A minibinder against the heme-degrading monooxygenase HmoA

The binder covers a helical surface of HmoA from Allocatelliglobosispora scoriae, where exposed valine and leucine side chains lie among polar and charged ones. Every structure and binding outcome here is computed, and none is measured.

The target sequence: MAIFDIVPGQEDDFAAAYEQGHHVLASTPGCHGVRMTRGIETPTRFILIVEWDSVQAHTQNFRESERFGVWRGLIGPYFATPPLMEHFIDVTAGAPVEEASLGH

The starting binder, 67 residues long: SPLRDLFLYLLQFPKNLKQLRRLYRVFVNDFAPELSPEDYRIVMEAFEKRRRELEAEEAAEEGEGGQ

In silico complex, binder last:
């Protein structure tokens, strides 16, 4: 999960840059889905939720790769502040998101 | 080269010249020096091809009667 605070007035340009740039993220080995959301109460705040096989898949295949540099180059110009990023697991603990989230 | 292949893959997604220029700026500023001369030429030729395609699409949408 990442939280982006965007320069006021640049929200639409950021969303367009994300629409273009999400292909870098979504094509990464071990990524199973990306979802970008925009705050209703705080329209300058966006939350990105990415489903990974593991924290290691995120860090090794994306964050430590040239893919991350391309991603940051595309969306980074719009950041008002450095993004907050943390990892979460489903409350069902230890289940892969794709198995646990299939809407059983 | 993985970096060359990544940019070739991403070049299919720009929908207009603004998006193409955004990707181009990233490539030139941050990644072009890391490519071999041959891989740089390959990616640059692909950028030029995409530019011409998007320009042709824009011209077709505006019609033939305008000067």
């Amino acid at each position: 999960m990442a939280i982006f605070d965007i320069v006021p007035g640049q929200e639409d340009d950021f969303a367009a840059a994300y629409e273009q740039g999400h292909h870098v993220l979504a094509s990464t080995p071990g990524c199973h889905g990306v979802r970008m959301t925009r705050g209703i109460e705080t329209p300058t705040r966006f939350i990105l939720i990415v489903e990974w096989d593991s924290v290691q898949a995120h860090t090794q295949n994306f964050r430590e790769s040239e893919r991350f540099g391309v991603w940051r180059g595309l969306i980074g110009p719009y950041f008002a502040t450095p993004p907050l990023m943390e990892h979460f697991i489903d409350v069902t603990a230890g289940a892969p998101v794709e198995e646990a989230s299939l809407g059983h | 080269s993985p970096l060359r292949d990544l940019f070739l893959y991403l070049l299919q997604f720009p929908k207009n010249l603004k998006q193409l220029r955004r990707l181009y700026r990233v490539f030139v500023n941050d990644f072009a020096p890391e490519l071999s001369p041959e891989d740089y030429r390959i990616v640059m030729e692909a950028f030029e091809k995409r530019r011409r395609e998007l320009e042709a699409e824009e011209a077709a949408e505006e019609g033939e009667g305008g000067q």

The binder faces the target with its first two helices, which a short loop joins. Each step mutates the binder and compares it with the parent, the best design so far.

Q: Leu6 rests against target Arg67, Gln19 hydrogen-bonds through backbone to target Gln20, and Phe31 covers target Gly69 and Val70. Is predicted binding preserved, improved, or reduced following Leu6→Gln, Gln19→Ile and Phe31→Leu?

A: Reduced. The binder shifts, with Gln6 on target Val70, Leu31 on Gly69, and Ile19 against Gln10, Pro77 and Tyr78. With the whole pose altered, no single mutation can be blamed.

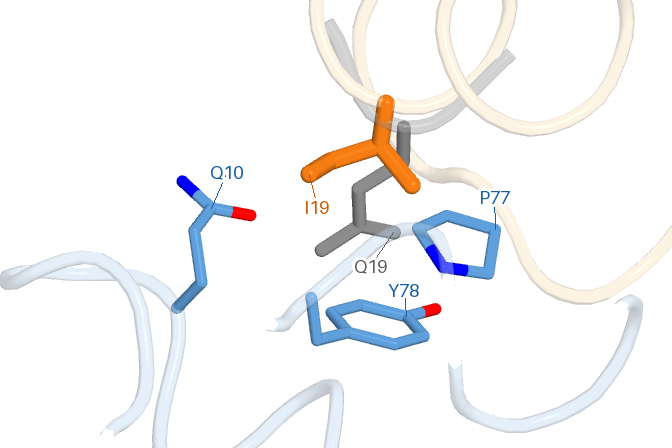
Gln19→Ile near target Gln10, Pro77 and Tyr78, with the old binder laid onto the new pose, the old side chain gray, the new orange and the target blue. Only one of the repeated predictions is pictured each time, with dashes for its possible hydrogen bonds; the discussion ignores those that don't recur across predictions.

Q: Val26, in the second helix, nestles against target Val70, Gly73 and Leu74. Do you think Leu6→Ala with Val26→Asn pushes predicted affinity up or down?

A: Far down. No reliable binding arrangement emerges. Alanine shortens a contacting side chain and asparagine brings an amide to a nonpolar patch, so both may contribute.

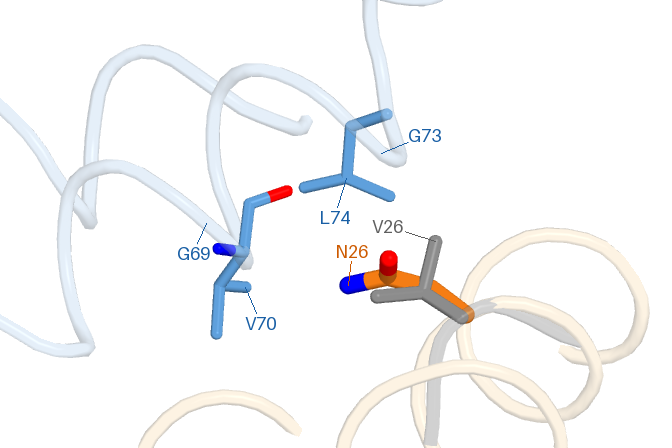
Val26→Asn by target Val70, Gly73 and Leu74, with the variant laid onto the parent's pose.

Q: Leu3, near the binder's N-terminus, leans on target Glu66. Is the variant with Leu3→Asn and Gln19→Met predicted to bind worse than the parent?

A: No, it is about equivalent, and the parent stays. Asn3 still meets Glu66, and Met19 keeps the hydrogen bond to Gln20, plausibly because a backbone bond does not need glutamine's amide.

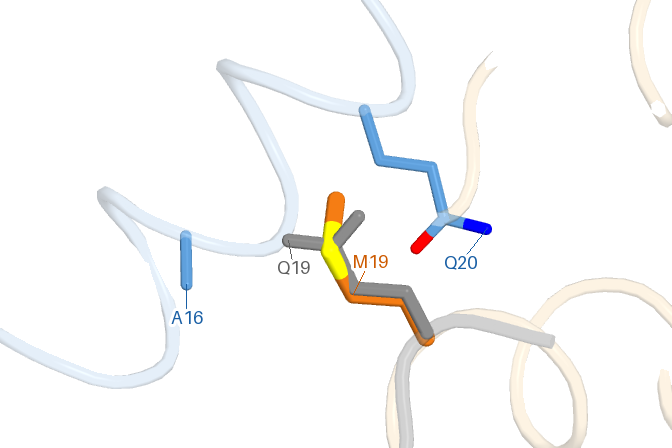
Gln19→Met beside target Ala16 and Gln20.

Q: In the first helix, Phe7 touches target Val70, while Leu10 touches target His23 and Val24. Is predicted binding preserved with Phe7→Leu and Leu10→Phe?

A: No, it falls sharply, and the binder's placement becomes uncertain. The swap preserves composition, which suggests that side-chain shape matters here.

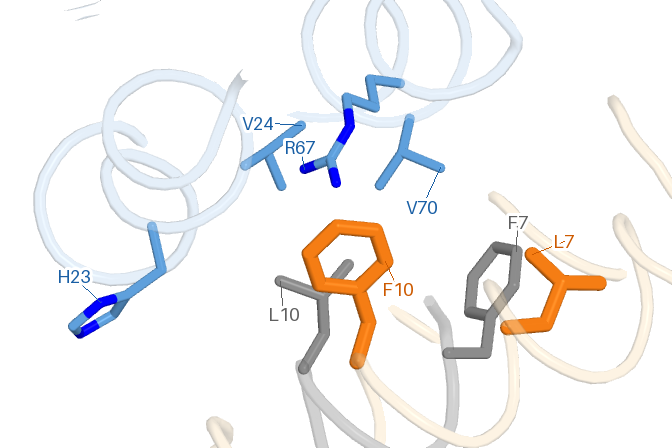
Leu10→Phe and Phe7→Leu with target His23, Val24, Arg67 and Val70.

Q: Leu23 only grazes target Gln20 and Leu74. Is predicted binding preserved, improved, or reduced following Leu23→Tyr, together with Leu3→His by target Glu66 and Phe31→Arg by target Val70?

A: Greatly reduced. The model finds no dependable pose, leaving the cause open. Added bulk at 23 and a charge beside Val70 are both candidates.

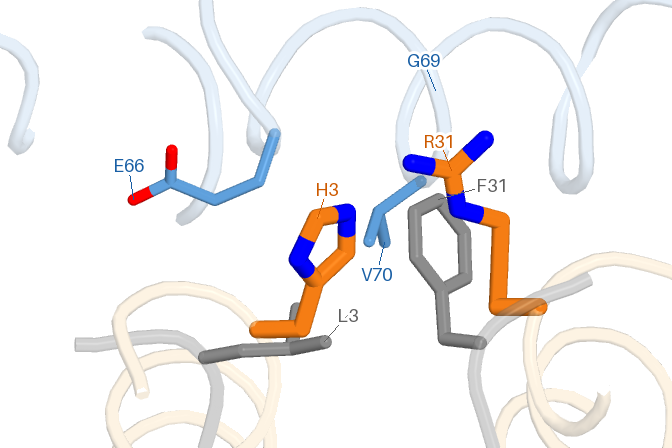
Phe31→Arg and Leu3→His near target Glu66, Gly69 and Val70.

Q: Phe31 still covers target Gly69 and Val70, while Leu54, in the third helix, has no lasting target contact. Would Phe31→Gln with Leu54→Val push predicted affinity up or down?

A: Up, and this becomes the parent. Gln31 keeps the Val70 contact, binder Leu6 now reaches Val70 too, and Val54 stays clear of the target. Binder Glu34 no longer sits close to target Glu66, perhaps easing repulsion, although binder Lys15 loses its salt bridge to target Glu19. Neither mutation can take sole credit.

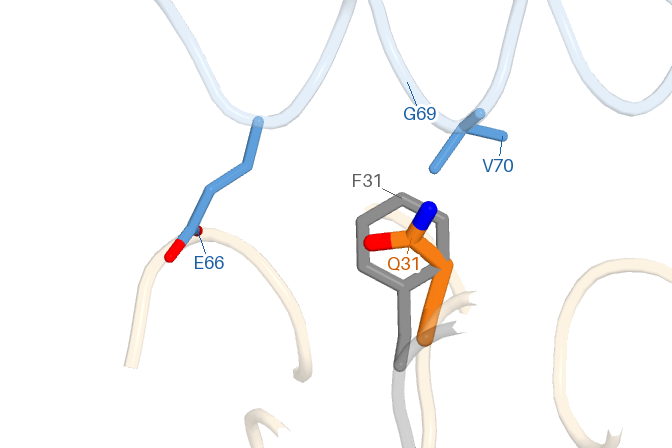
Phe31→Gln with target Glu66, Gly69 and Val70.

Q: Leu6 now spans target Arg67 and Val70, and Phe13 lies against target His23. Is the Leu6→Thr, Phe13→Met variant a worse predicted binder than the parent?

A: Yes, much worse, with no trustworthy complex. Threonine is shorter and less favorable in helices than leucine, and methionine lacks a ring to set against histidine; either could matter.

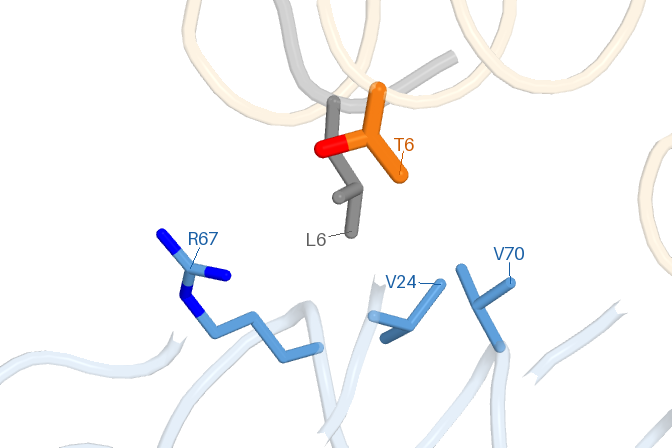
Leu6→Thr near target Val24, Arg67 and Val70.

Q: Leu3 now also makes a backbone hydrogen bond to target Glu66, Phe7 touches target Val70, and Leu23 skims target Gln20 and Leu74. Does predicted binding survive Leu3→Val, Phe7→Tyr and Leu23→Tyr?

A: It is heavily reduced. Tyr23 presses against both neighbors and hydrogen-bonds to the Gln20 backbone. Tyr7 keeps Val70, but Val3 touches Glu66 without the hydrogen bond, and binder Val26 loses Val70. The ring at 23 may gain its contacts by disturbing others.

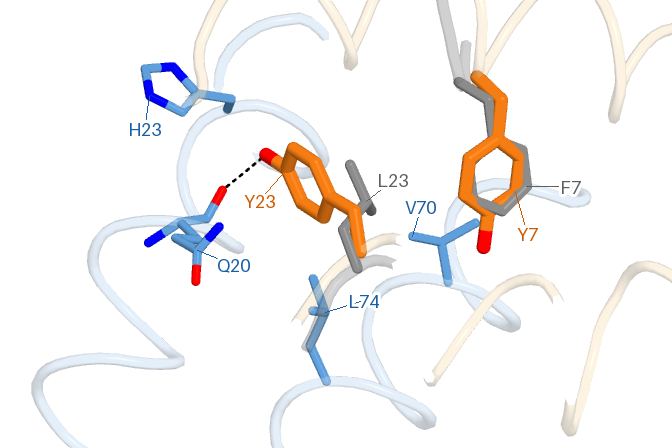
Leu23→Tyr and Phe7→Tyr among target Gln20, His23, Val70 and Leu74.

Q: Gln19 sits against target Gln20, and Glu34 has no persistent partner. Is predicted binding preserved, improved, or reduced following Gln19→Glu and Glu34→Lys?

A: Improved, and both mutations carry forward. Glu19 keeps the backbone bond, Lys34 finds no stable contact, and binder Tyr9 gains target His23. The contacts hardly explain the gain, though lysine may better suit the region near the target's acidic Glu66.

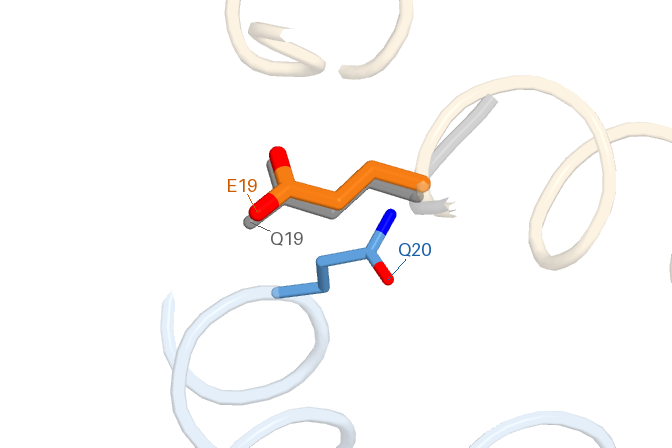
Gln19→Glu beside target Gln20.

Q: Tyr9 lies over target His23 and Ser27, next to Leu10 on target His23 and Val24. Which way do Tyr9→Thr and Leu10→Phe push predicted affinity?

A: Steeply down. Phe10 retains both partners, but Thr9 falls out of contact and binder Gln31 leaves target Val70. Threonine probably lacks the reach, and phenylalanine, present in an earlier large loss, may fit poorly.

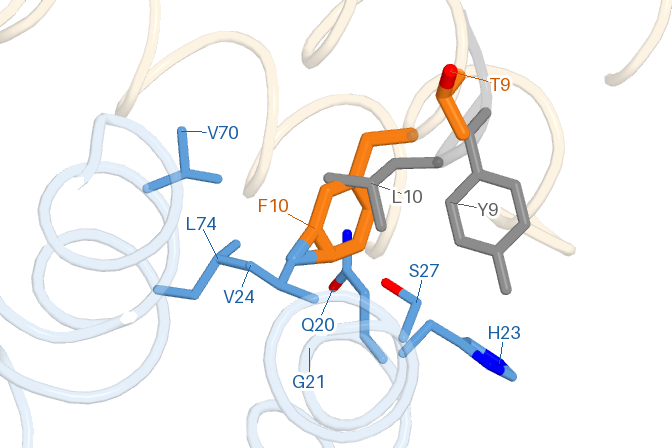
Leu10→Phe and Tyr9→Thr near target His23, Val24 and Ser27.

Q: Pro14, in the loop, brushes target Gln20, while Leu11 and Pro37 make no regular target contact. Is the variant with Leu11→Ile, Pro14→Ile and Pro37→Lys predicted to bind worse than the parent?

A: No, it is better, and becomes the new parent. The new side chains add no contacts themselves. However, binder Arg22 gains a salt bridge to target Asp13 and a hydrogen bond to Tyr78, and binder Leu23 settles against target Leu74, while Leu3 loses its backbone bond. Replacing prolines may let the helices seat differently.

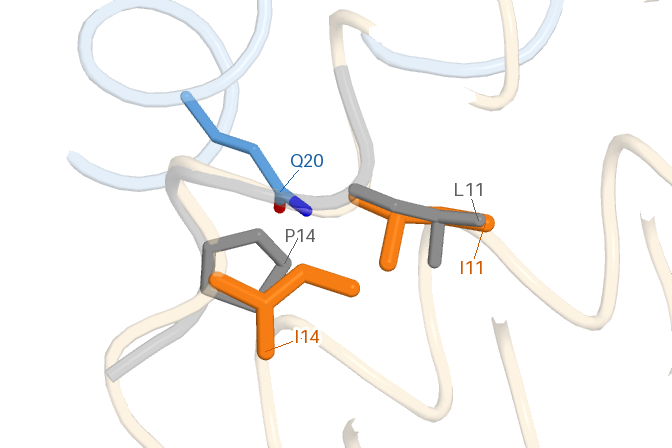
Pro14→Ile and Leu11→Ile, shown with target Gln20.

Q: Leu6 contacts target Arg67 and Val70, and Lys18 forms a salt bridge with target Asp13. Is predicted binding preserved with Leu6→Ala and Lys18→Arg?

A: No, it is reduced. Arg18 keeps the bridge, but binder Arg22 loses its own, and Ala6 scarcely reaches the target. Alanine probably leaves space unfilled, and the two arginines may compete for Asp13.

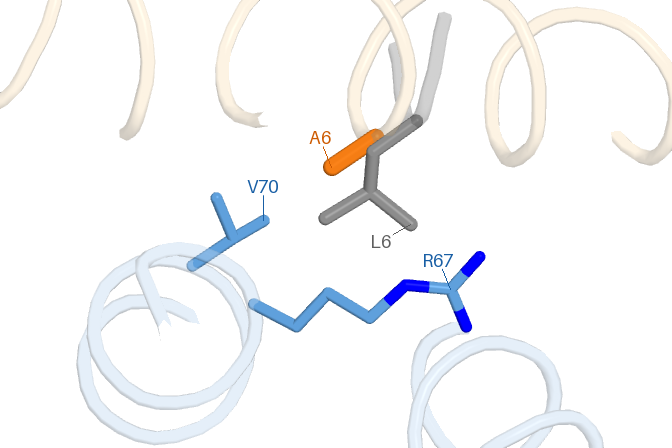
Leu6→Ala near target Arg67 and Val70.

Q: Tyr9 touches target Ser27. Arg22 pairs with target Asp13, lies along Ala17 and Leu74, and hydrogen-bonds to Gln20 and Tyr78. Is predicted binding preserved, improved, or reduced following Tyr9→Thr and Arg22→Lys?

A: Severely reduced, with no convincing placement. Lysine keeps the charge but lacks arginine's flat guanidinium group, which can bond in several directions. That may matter, although Thr9 also featured in an earlier large loss.

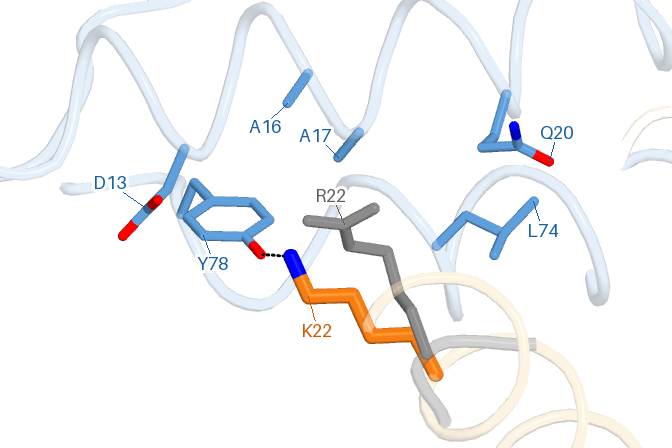
Arg22→Lys among target Asp13, Gln20, Leu74 and Tyr78.

Q: Ile14 lightly touches target Gln20, Lys15 has no firm partner, and Arg22 holds its network around target Asp13. Would you expect Ile14→Met, Lys15→Arg and Arg22→Ala to push affinity up or down?

A: Well down, by prediction. Met14 meets Gln20 and Arg15 forms a salt bridge with target Glu19, but Ala22 makes only glancing contact with Gln20 and Leu74. The loop's gains apparently cannot replace the arginine's network.

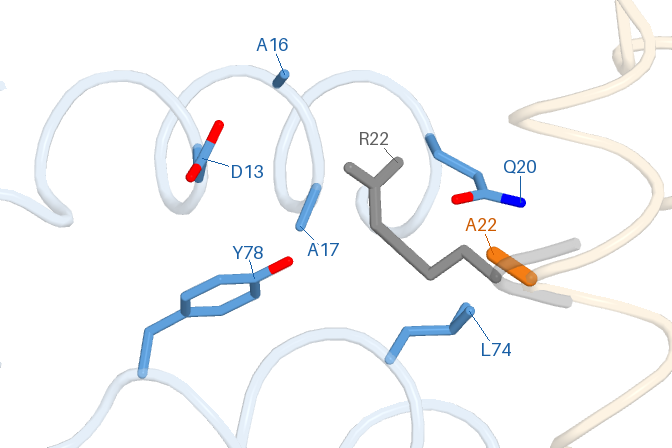
Arg22→Ala with target Asp13, Gln20, Leu74 and Tyr78.

Q: Asp30 is just within reach of target Gly73. Is predicted binding worse with Asp30→His, Leu6→Glu by target Arg67 and Val70, and Arg22→Phe by target Asp13?

A: Yes, far worse, and the pose is unresolved. Phenylalanine cannot supply arginine's polar bonds, and glutamate brings charge beside Val70, though these effects are not separated.

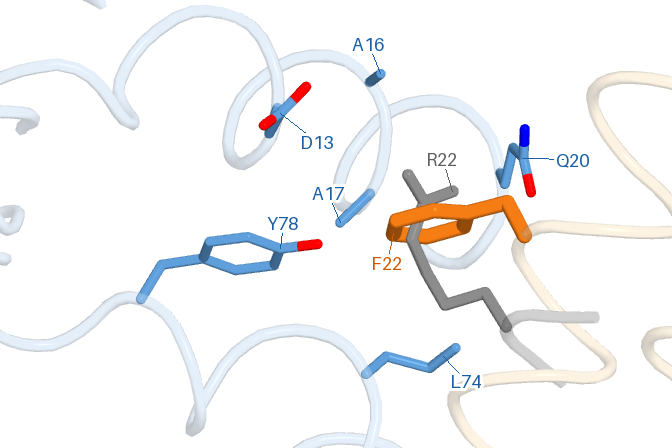
Arg22→Phe near target Asp13, Ala17, Gln20 and Tyr78.

Q: Leu3 meets target Glu66, Tyr9 meets target Ser27, and Ile14 skims target Gln20. Is predicted binding preserved with Leu3→Val, Tyr9→Trp and Ile14→Val?

A: No, it is reduced. The valines keep the old contacts and Trp9 adds target His23. Yet binder Leu10 loses His23, Leu6 loses target Arg67, and Arg22 loses its salt bridge, so the larger ring may displace its neighbors.

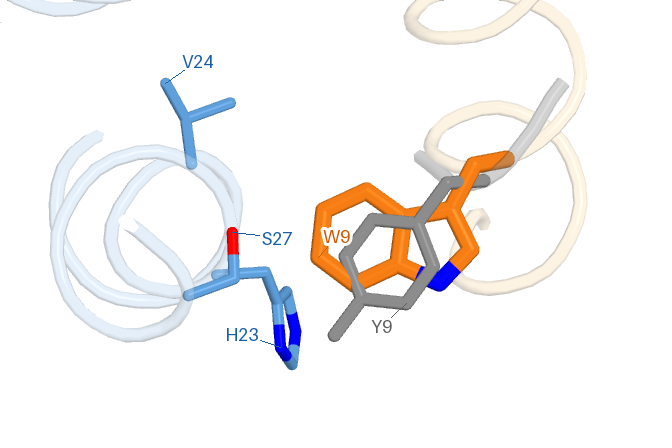
Tyr9→Trp against target His23, Val24 and Ser27.

Q: With Leu3 on target Glu66 and Leu10 on target His23 and Val24, is predicted binding preserved, improved, or reduced following Leu3→Lys and Leu10→Glu?

A: Sharply reduced, with no credible docking. Position 3 has tolerated a polar residue, so burying a carboxylate against Val24 is the likelier problem.

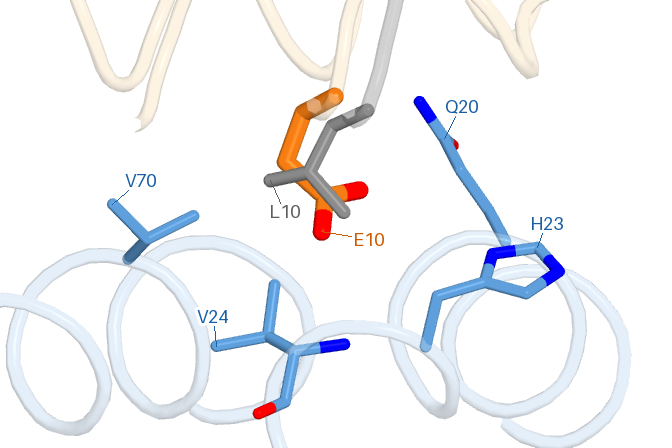
Leu10→Glu near target Gln20, His23, Val24 and Val70.

Q: Leu6 rests on target Arg67 and Val70, and Phe13 on target His23. Do Leu6→Tyr and Phe13→Tyr push predicted affinity up or down?

A: Down. Tyr6 hydrogen-bonds to Arg67 and touches Glu66 but leaves Val70, while Tyr13 loses hold of the target. Binder Leu10 loses His23, Tyr9 loses Ser27, and Arg22's salt bridge breaks. The new hydrogen bonding seems a poor trade.

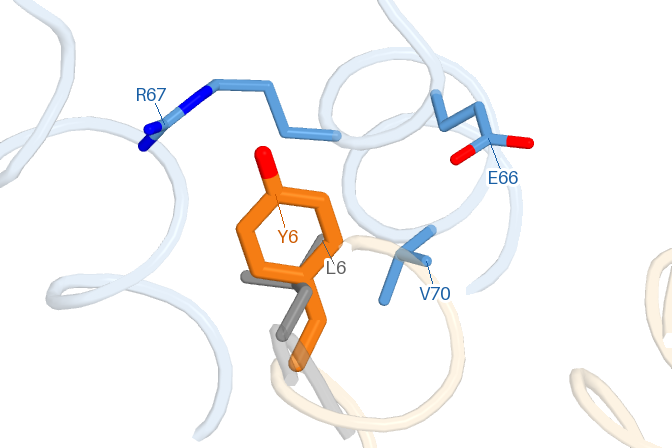
Leu6→Tyr with target Glu66, Arg67 and Val70.

The best design therefore carries Leu11→Ile, Pro14→Ile, Gln19→Glu, Phe31→Gln, Glu34→Lys, Pro37→Lys and Leu54→Val. It is predicted to bind far better than the start, through a confidently modelled interface.

Its sequence: SPLRDLFLYLIQFIKNLKELRRLYRVFVNDQAPKLSKEDYRIVMEAFEKRRREVEAEEAAEEGEGGQ

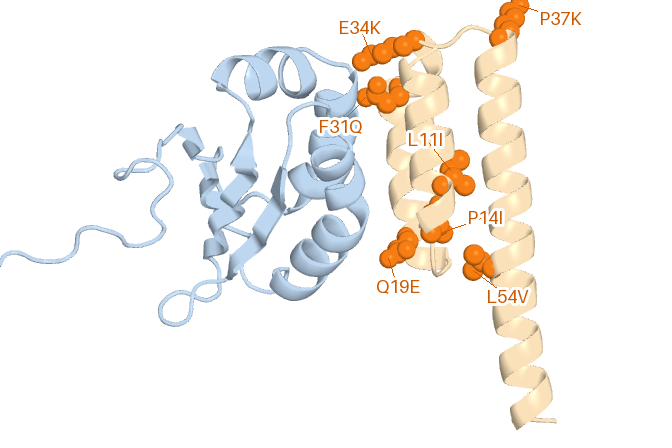
The final complex, with the target pale blue, the binder pale orange and side chains that differ from the start as orange spheres.

Since mutations came in groups, individual preferences remain inferences. The predictions favor binder Arg22 bonded to target Asp13, Gln20 and Tyr78, with Lys18 also pairing with Asp13. They favor nonpolar side chains of the right size: Leu6, Phe7 and Val26 around target Val70, Leu10 on His23 and Val24, and Leu23 on Leu74. Binder Tyr9 and Phe13 supply rings against target Ser27 and His23.

Binder positions 3 and 19 allow some variety. The best-scoring combination also has glutamine at 31, lysine at 34 and no proline at 14 or 37. The predictions argue against replacing Arg22, shrinking positions 6 or 9, enlarging 10 or 23, and putting polar or charged groups at 6, 10 or 26, even where a mutation adds a contact of its own.